Mutating a minibinder against a bacterial single-stranded DNA-binding protein

The target was a bacterial single-stranded DNA-binding protein, which coats exposed DNA during replication and repair. Its site centered on a set of strands with exposed hydrophobic side chains, bordered by a helix and loops. The binder was an 85-residue design with three helices.

Target sequence: MDLNKVMLIGRSTNTLQVKTIESTQSSVVNFTLATNRKYKNKDGNILEDAEYHRCVAYGNTAEILGKYLTKGKKIYLEGRLRTRKWQDSEGHDRFSTEIIVDNFIFLDSKVATTDEVELESGGFDFDDEIPF

Starting binder sequence: GYSPEDKEMSVAFQIAMRADESPEELIRRFRRNIREYRRIIRYFRRQLRDNGSLSEDDREGIREMIRVVRLLIRLNRLAIRRLRQ

Here is the predicted structure of the unmutated complex.
Amino acid sequence: MDLNKVMLIGRSTNTLQVKTIESTQSSVVNFTLATNRKYKNKDGNILEDAEYHRCVAYGNTAEILGKYLTKGKKIYLEGRLRTRKWQDSEGHDRFSTEIIVDNFIFLDSKVATTDEVELESGGFDFDDEIPF
Amino acid sequence: GYSPEDKEMSVAFQIAMRADESPEELIRRFRRNIREYRRIIRYFRRQLRDNGSLSEDDREGIREMIRVVRLLIRLNRLAIRRLRQ
Repeated sequence: MDLNKVMLIGRSTNTLQVKTIESTQSSVVNFTLATNRKYKNKDGNILEDAEYHRCVAYGNTAEILGKYLTKGKKIYLEGRLRTRKWQDSEGHDRFSTEIIVDNFIFLDSKVATTDEVELESGGFDFDDEIPF
Repeated sequence: GYSPEDKEMSVAFQIAMRADESPEELIRRFRRNIREYRRIIRYFRRQLRDNGSLSEDDREGIREMIRVVRLLIRLNRLAIRRLRQ
């Protein structure tokens, strides 16, 4: 069994436009997620690097993301990688790697930062976890 | 209470309750998700414990991911409980 799984925490770089796929009448949205990391060079200076990830969502996921995901909003998403082949105007083959979003959580929301989401009581598997 | 963003997180979670699945199929899927999330947390904890090459920035990122995956487990368990009502 092969595994194709991506998990990212980052921020949207743009406001989304939901489009409709005419053949299926299904919604699609494309957006770019930015992730940042800090690292130290040999001189001891702290440098920051950003990576930009092409993300695609379909159906109801696309509708919700299109409605509520705005520029700069912090989001967790998970999905799978898909490489798409296309031809440019000169007929050359081009390849684009995208993340197909399967699930997400808005991390700026009160649900993500609050105790209001009840833990399932009696869950030995979860409540026995090592702290952090 | 709830902000509009909290309401939409609840709605986004209900997207995972796809209309074409029976309650039993949904419960099986949510239980599978919980098993996979537990494996992911266990892997991240091993990395924090055993991987001396991690920077402090890497460690903080992993800790944040553990917090989010724990939330995902809670949401999948809540969904199962609601489907059994």

All structures and effects described here were predicted by computer, not measured. Each variant was built on and compared with the working design, the best one up to that point. Mutated residues always belong to the binder, and the residues they touch belong to the target.

The first variant was Glu8→Gln/Asn76→Tyr. Glu8, in helix 1, lay against target Tyr68, while Asn76, in helix 3, had no stable contact. The modelled interaction got stronger, and this became the working design. In a shifted pose, Gln8 rested on target Phe106 and the binder's Tyr76 hydrogen-bonded to target Asn103. The longer reach of tyrosine may have helped, though either mutation could have been responsible.

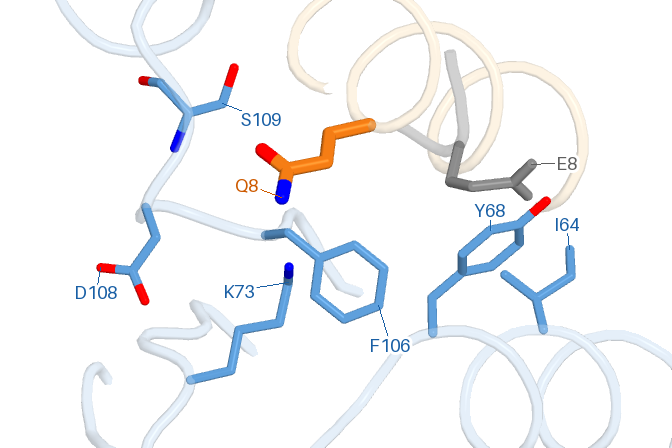
Glu8→Gln near target Tyr68, Phe106 and Ser109, with the old side chain in gray, the new one in orange and target residues in blue. Dashes in these pictures mark polar contacts in a single prediction; the text goes by what most predictions agree on, which may be fewer bonds.

Val69→Ala/Arg84→Lys altered helix 3, where Val69 grazed target Met7 and Arg84 had no regular partner. The pair was predicted to be deleterious. The pose moved and neither new residue held a contact. Trimming valine may have loosened the packing, but the contacts offered little explanation.

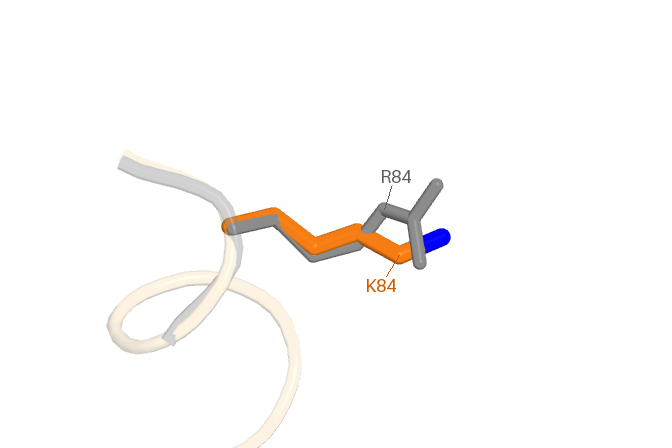
Arg84→Lys, with the old binder overlaid on the new pose and no target residue close enough to draw.

In Gln14→Asp/Leu71→Ala, the original glutamine only brushed target Asn60, while the leucine sat against Ile105 and Ala112. The modelled interaction weakened. Neither replacement kept a contact, and binder Glu5 left target Val111. Alanine was probably too short to cover the hydrophobic patch, although the aspartate may also have contributed.

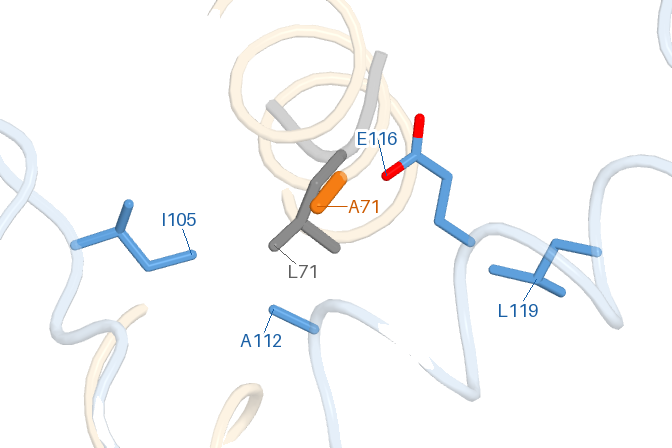
Leu71→Ala beside target Ile105 and Ala112.

Next came Arg77→Lys/Arg84→Gln. Arg77 lightly touched target Asp125 and Phe126, and Arg84 was free. The predicted effect was neutral, so the working design stayed. Lys77 still grazed Asp125 and Gln84 found no partner, suggesting that neither arginine mattered much.

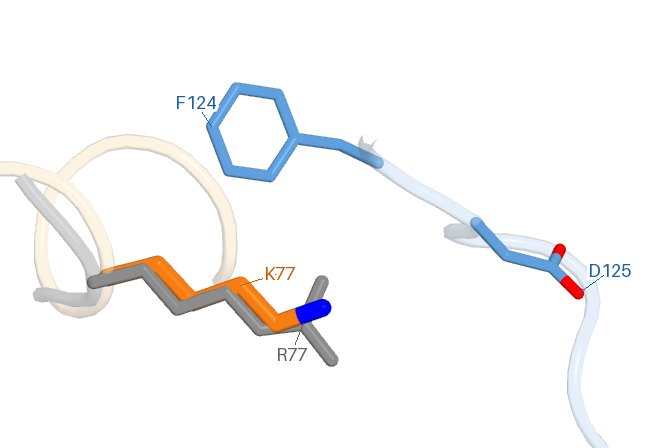
Arg77→Lys near target Phe124 and Asp125.

Glu64→Trp replaced a helix 3 residue that lay against target Ile9 and formed a salt bridge with Lys74. It was predicted to be strongly deleterious. No reliable binding arrangement emerged. Tryptophan removed the negative charge and added a bulky ring, and either change could have disrupted this spot.

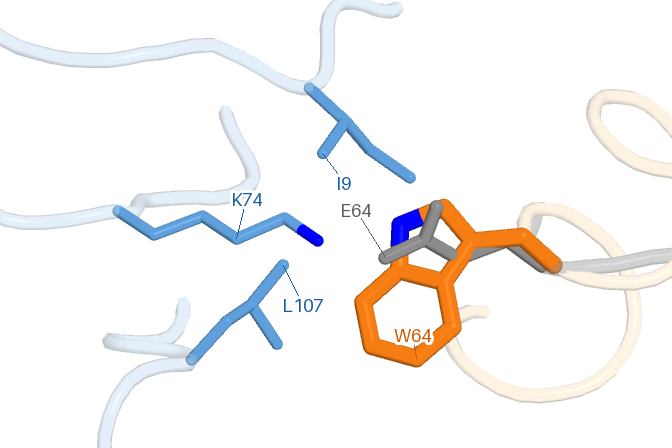
Glu64→Trp overlaid on the earlier pose, with target Ile9, Lys74 and Leu107.

Asp50→Asn changed a helix 2 residue with no lasting target contact. The modelled interaction was essentially unchanged, and the mutation was not kept. Asn50 also stayed clear of the target. The pose shifted and binder Arg77 gained a salt bridge to target Glu129, without net benefit.

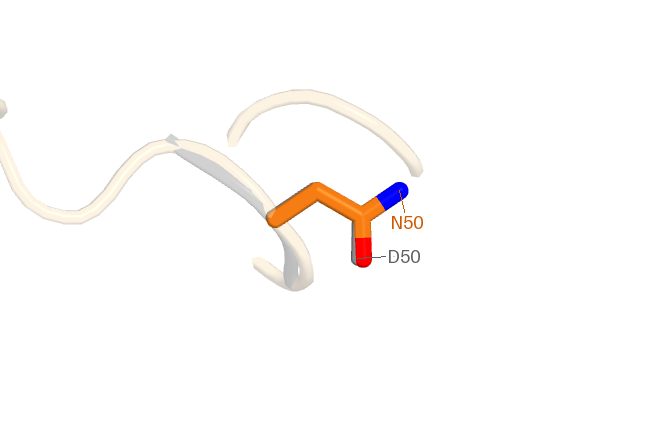
Asp50→Asn, with the old binder overlaid on the new pose and no target residue within drawing range.

Ile40→Phe/Val68→Tyr involved two hydrophobic contacts: Ile40, in helix 2, with target Met7, and Val68, in helix 3, with target Tyr76 and Leu107. The modelled interaction became far weaker. The binder had no dependable pose, perhaps because one or both rings were too large for a closely packed surface.

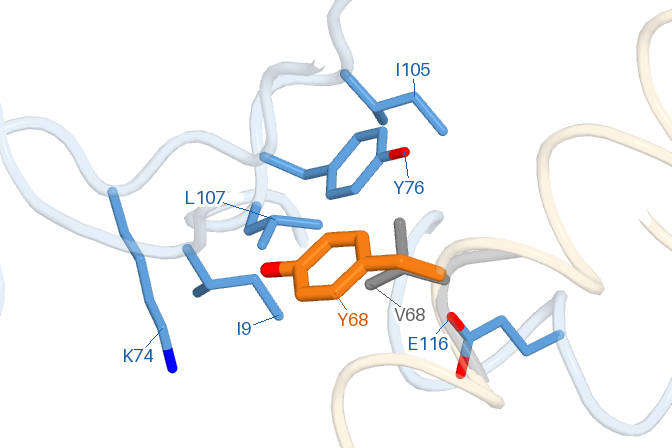
Val68→Tyr overlaid on the earlier pose, near target Tyr76, Ile105 and Leu107.

The next variant was Pro4→Glu/Ala12→Leu/Asp20→Gly. Of these helix 1 and loop residues, only Ala12 reached the target, just grazing Ile105. The combination was predicted to be beneficial and became the working design. Glu4 now lay against target Val111 and binder Gln14 against target Ile64, although binder Gln8 and Ile15 lost some packing. Leu12 and Gly20 had no stable contacts. Helix 1 may have settled more favorably, but no single mutation could be credited.

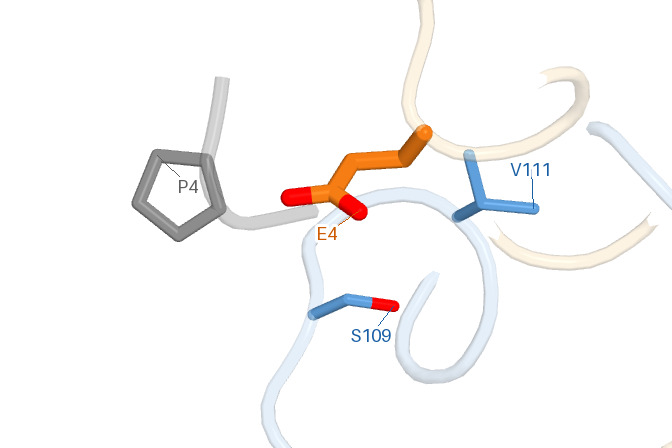
Pro4→Glu near target Ser109 and Val111, with the old binder overlaid on the new pose.

Gln14→Tyr/Ala19→Pro/Tyr76→Asn followed. Gln14 touched target Ile64 and made a backbone hydrogen bond with Asn60, Ala19 was free in a loop, and the binder's Tyr76 hydrogen-bonded to Asn103. The modelled interaction got weaker. In a shifted pose, Tyr14 bonded to Asn103, Pro19 met Asn60 and Asn76 touched nothing consistently. Losing the tyrosine at 76 or stiffening the loop with proline may have displaced helix 1.

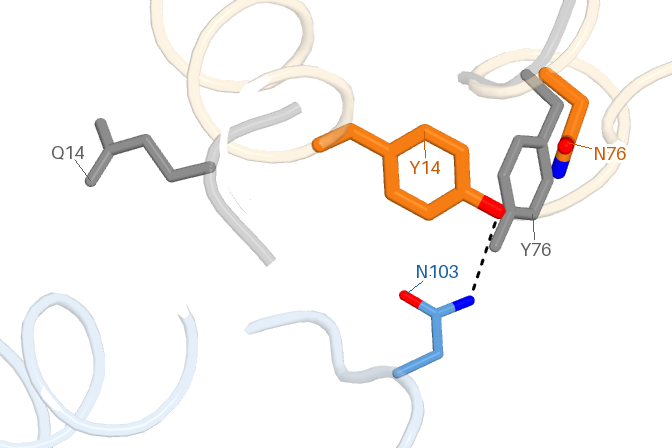
Gln14→Tyr and Tyr76→Asn around target Asn103, with the old binder overlaid on the new pose.

Glu64→Arg/Leu71→Lys changed the partner of target Lys74 and Ile9, along with the leucine covering Ile105 and Ala112. The prediction was strongly deleterious. No trustworthy pose was found. Arginine would face a like charge on Lys74, and lysine would bring a charge to a hydrophobic patch, so both were plausible causes.

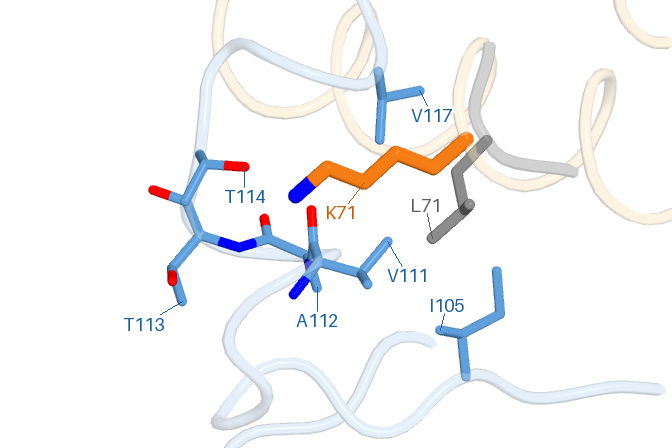
Leu71→Lys overlaid on the earlier pose, near target Ile105, Val111 and Ala112.

Arg70→Asn altered a helix 3 residue that only skimmed target Val117. It was predicted to be neutral and was set aside. Asn70 skimmed Glu118 instead, as might be expected of a position on the fringe of the interface.

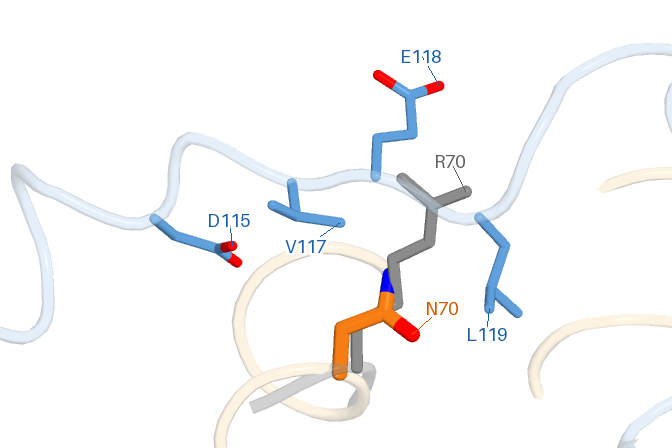
Arg70→Asn near target Val117 and Glu118.

In Met65→Trp/Arg84→Val, the methionine had nestled against target Met7, Ile9 and Tyr76, while the arginine had no partner. The result was a weaker modelled interaction. Trp65 retained only Met7, Val84 stayed free, and binder Ile40, Leu71 and Leu72 all lost packing. The rigid ring probably pushed the helices off a surface that flexible methionine had fitted.

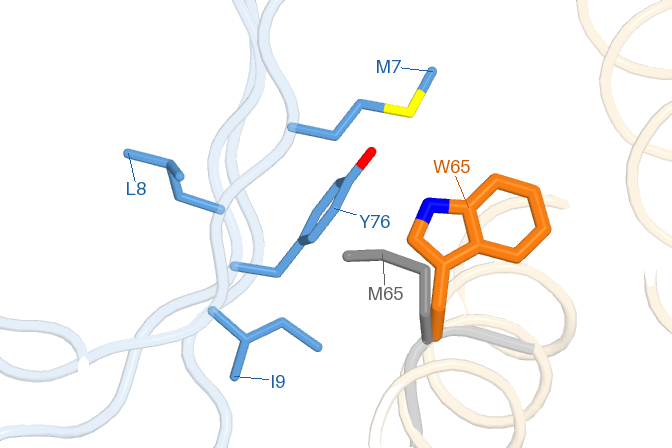
Met65→Trp beside target Met7, Ile9 and Tyr76.

Gln8→Glu/Arg38→Ile/Ile40→Leu spanned helices 1 and 2. Gln8 hydrogen-bonded to the backbone of target Phe106, Arg38 lay on Phe126, and Ile40 touched Met7. The modelled interaction got much weaker. As the pose moved, Glu8 turned to Ser109 and Val111, Ile38 met Ile130, and Leu40 stayed on Met7. Glutamate lacks glutamine's hydrogen-bond donor, and losing arginine removed a positive charge near the target's acidic tail. Either may have mattered.

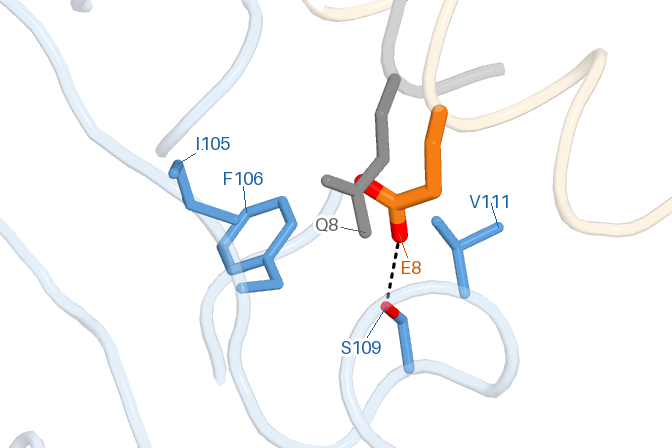
Gln8→Glu near target Phe106, Ser109 and Val111.

Ile40→Val shortened the side chain resting on target Met7. The predicted interaction held steady, and isoleucine was retained. Val40 still reached Met7, so a smaller branched residue seemed sufficient, even though binder Asp57 lost its hold on target Lys38.

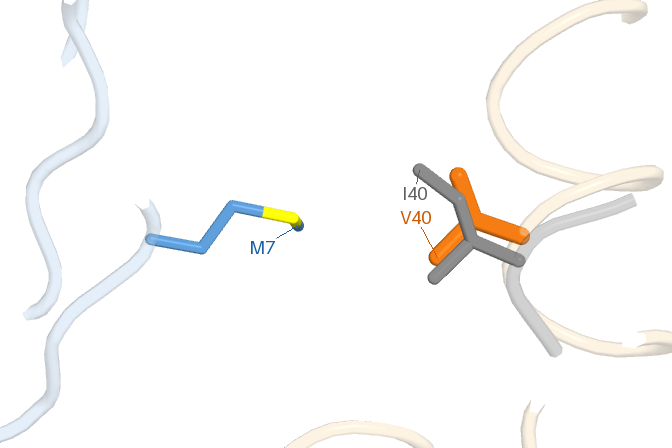
Ile40→Val next to target Met7.

Arg31→Phe/Ile73→Phe changed residues in helices 2 and 3 that had no regular target contact. This variant was predicted to be deleterious. Phe31 brushed target Phe132, and Phe73 settled against Phe126 and Ile130. These added contacts with the tail did not explain the loss.

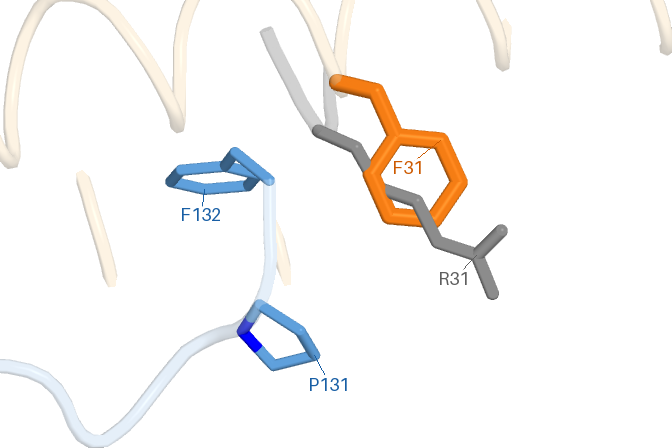
Arg31→Phe near target Pro131 and Phe132.

In Gln14→Gly/Asp50→Glu/Arg84→Gln, only Gln14 had been engaged, with target Asn60 and Ile64. The modelled interaction was about the same, leaving the working design in place. Gly14 lost Ile64 but kept the backbone hydrogen bond with Asn60, and the other two positions remained free. Glutamine's side chain had apparently added little.

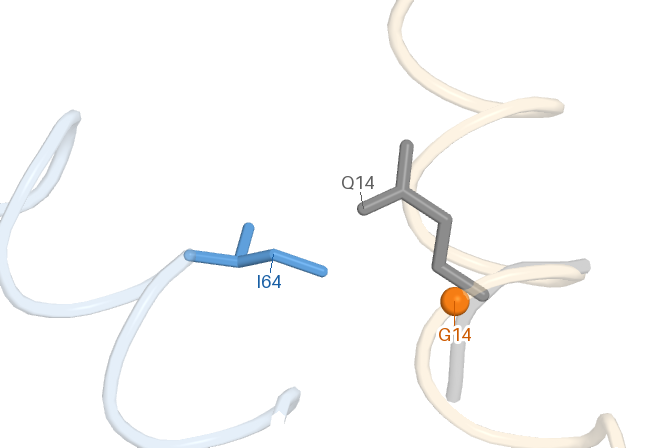
Gln14→Gly beside target Ile64.

Gln14→Tyr, on its own, replaced the same neighbor of target Asn60 and Ile64. The modelled interaction got stronger, and the mutation was kept. Tyr14 preserved the backbone bond, added hydrogen bonds to Asn60 and Glu63, and lay against Asn60 and Ile64. A ring tipped with a hydroxyl seemed to suit this partly hydrophobic, partly polar helix. The earlier loss with Tyr14 therefore probably arose from the accompanying mutations.

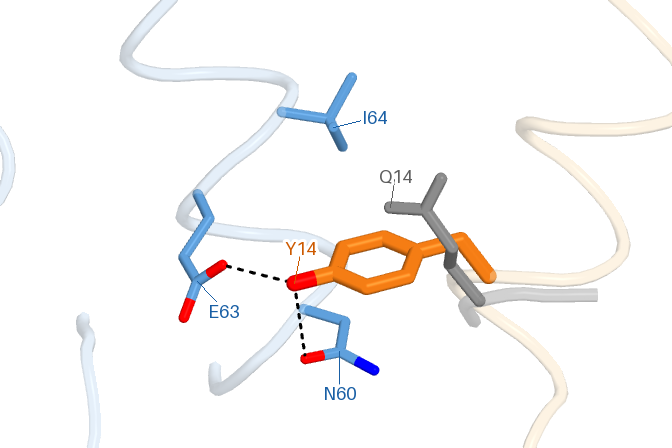
Gln14→Tyr with target Asn60, Glu63 and Ile64.

This was the best design overall, carrying Pro4→Glu/Glu8→Gln/Ala12→Leu/Gln14→Tyr/Asp20→Gly/Asn76→Tyr. Its modelled interaction was far stronger than the starting design's, and its interface was predicted with confidence.

Final binder sequence: GYSEEDKQMSVLFYIAMRAGESPEELIRRFRRNIREYRRIIRYFRRQLRDNGSLSEDDREGIREMIRVVRLLIRLYRLAIRRLRQ

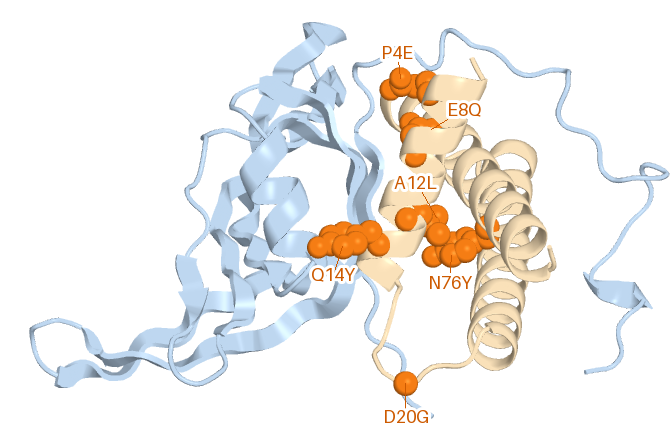
The final complex, with the target in pale blue, the binder in pale orange and side chains that differ from the start as orange spheres.

The predictions favored a binder that covered the target's Met7, Ile9, Tyr76, Ile105 and Leu107 with medium-sized, nonaromatic hydrophobic side chains. The binder supplied these through Ile40 (or valine), Met65, Val68, Leu71 and Leu72, while its Val11 and Ile15 covered target Phe104.

Around that core, the predictions favored matched polar partners: binder Glu64 opposite target Lys74, and Tyr14 against target Asn60, Glu63 and Ile64. The final model also paired binder Tyr37 with target Glu78, Arg38 with Asp127, and Tyr76 with Asn103, though none of these was tested alone.

The changes to avoid, by these predictions, were replacing Glu64, putting large rings at binder positions 40, 65 or 68, and shrinking or charging Leu71, although most of that evidence came from combined mutations. Added aromatic contacts with the target's tail brought no predicted gain, and binder positions 50, 70, 77 and 84 tolerated polar swaps with little effect.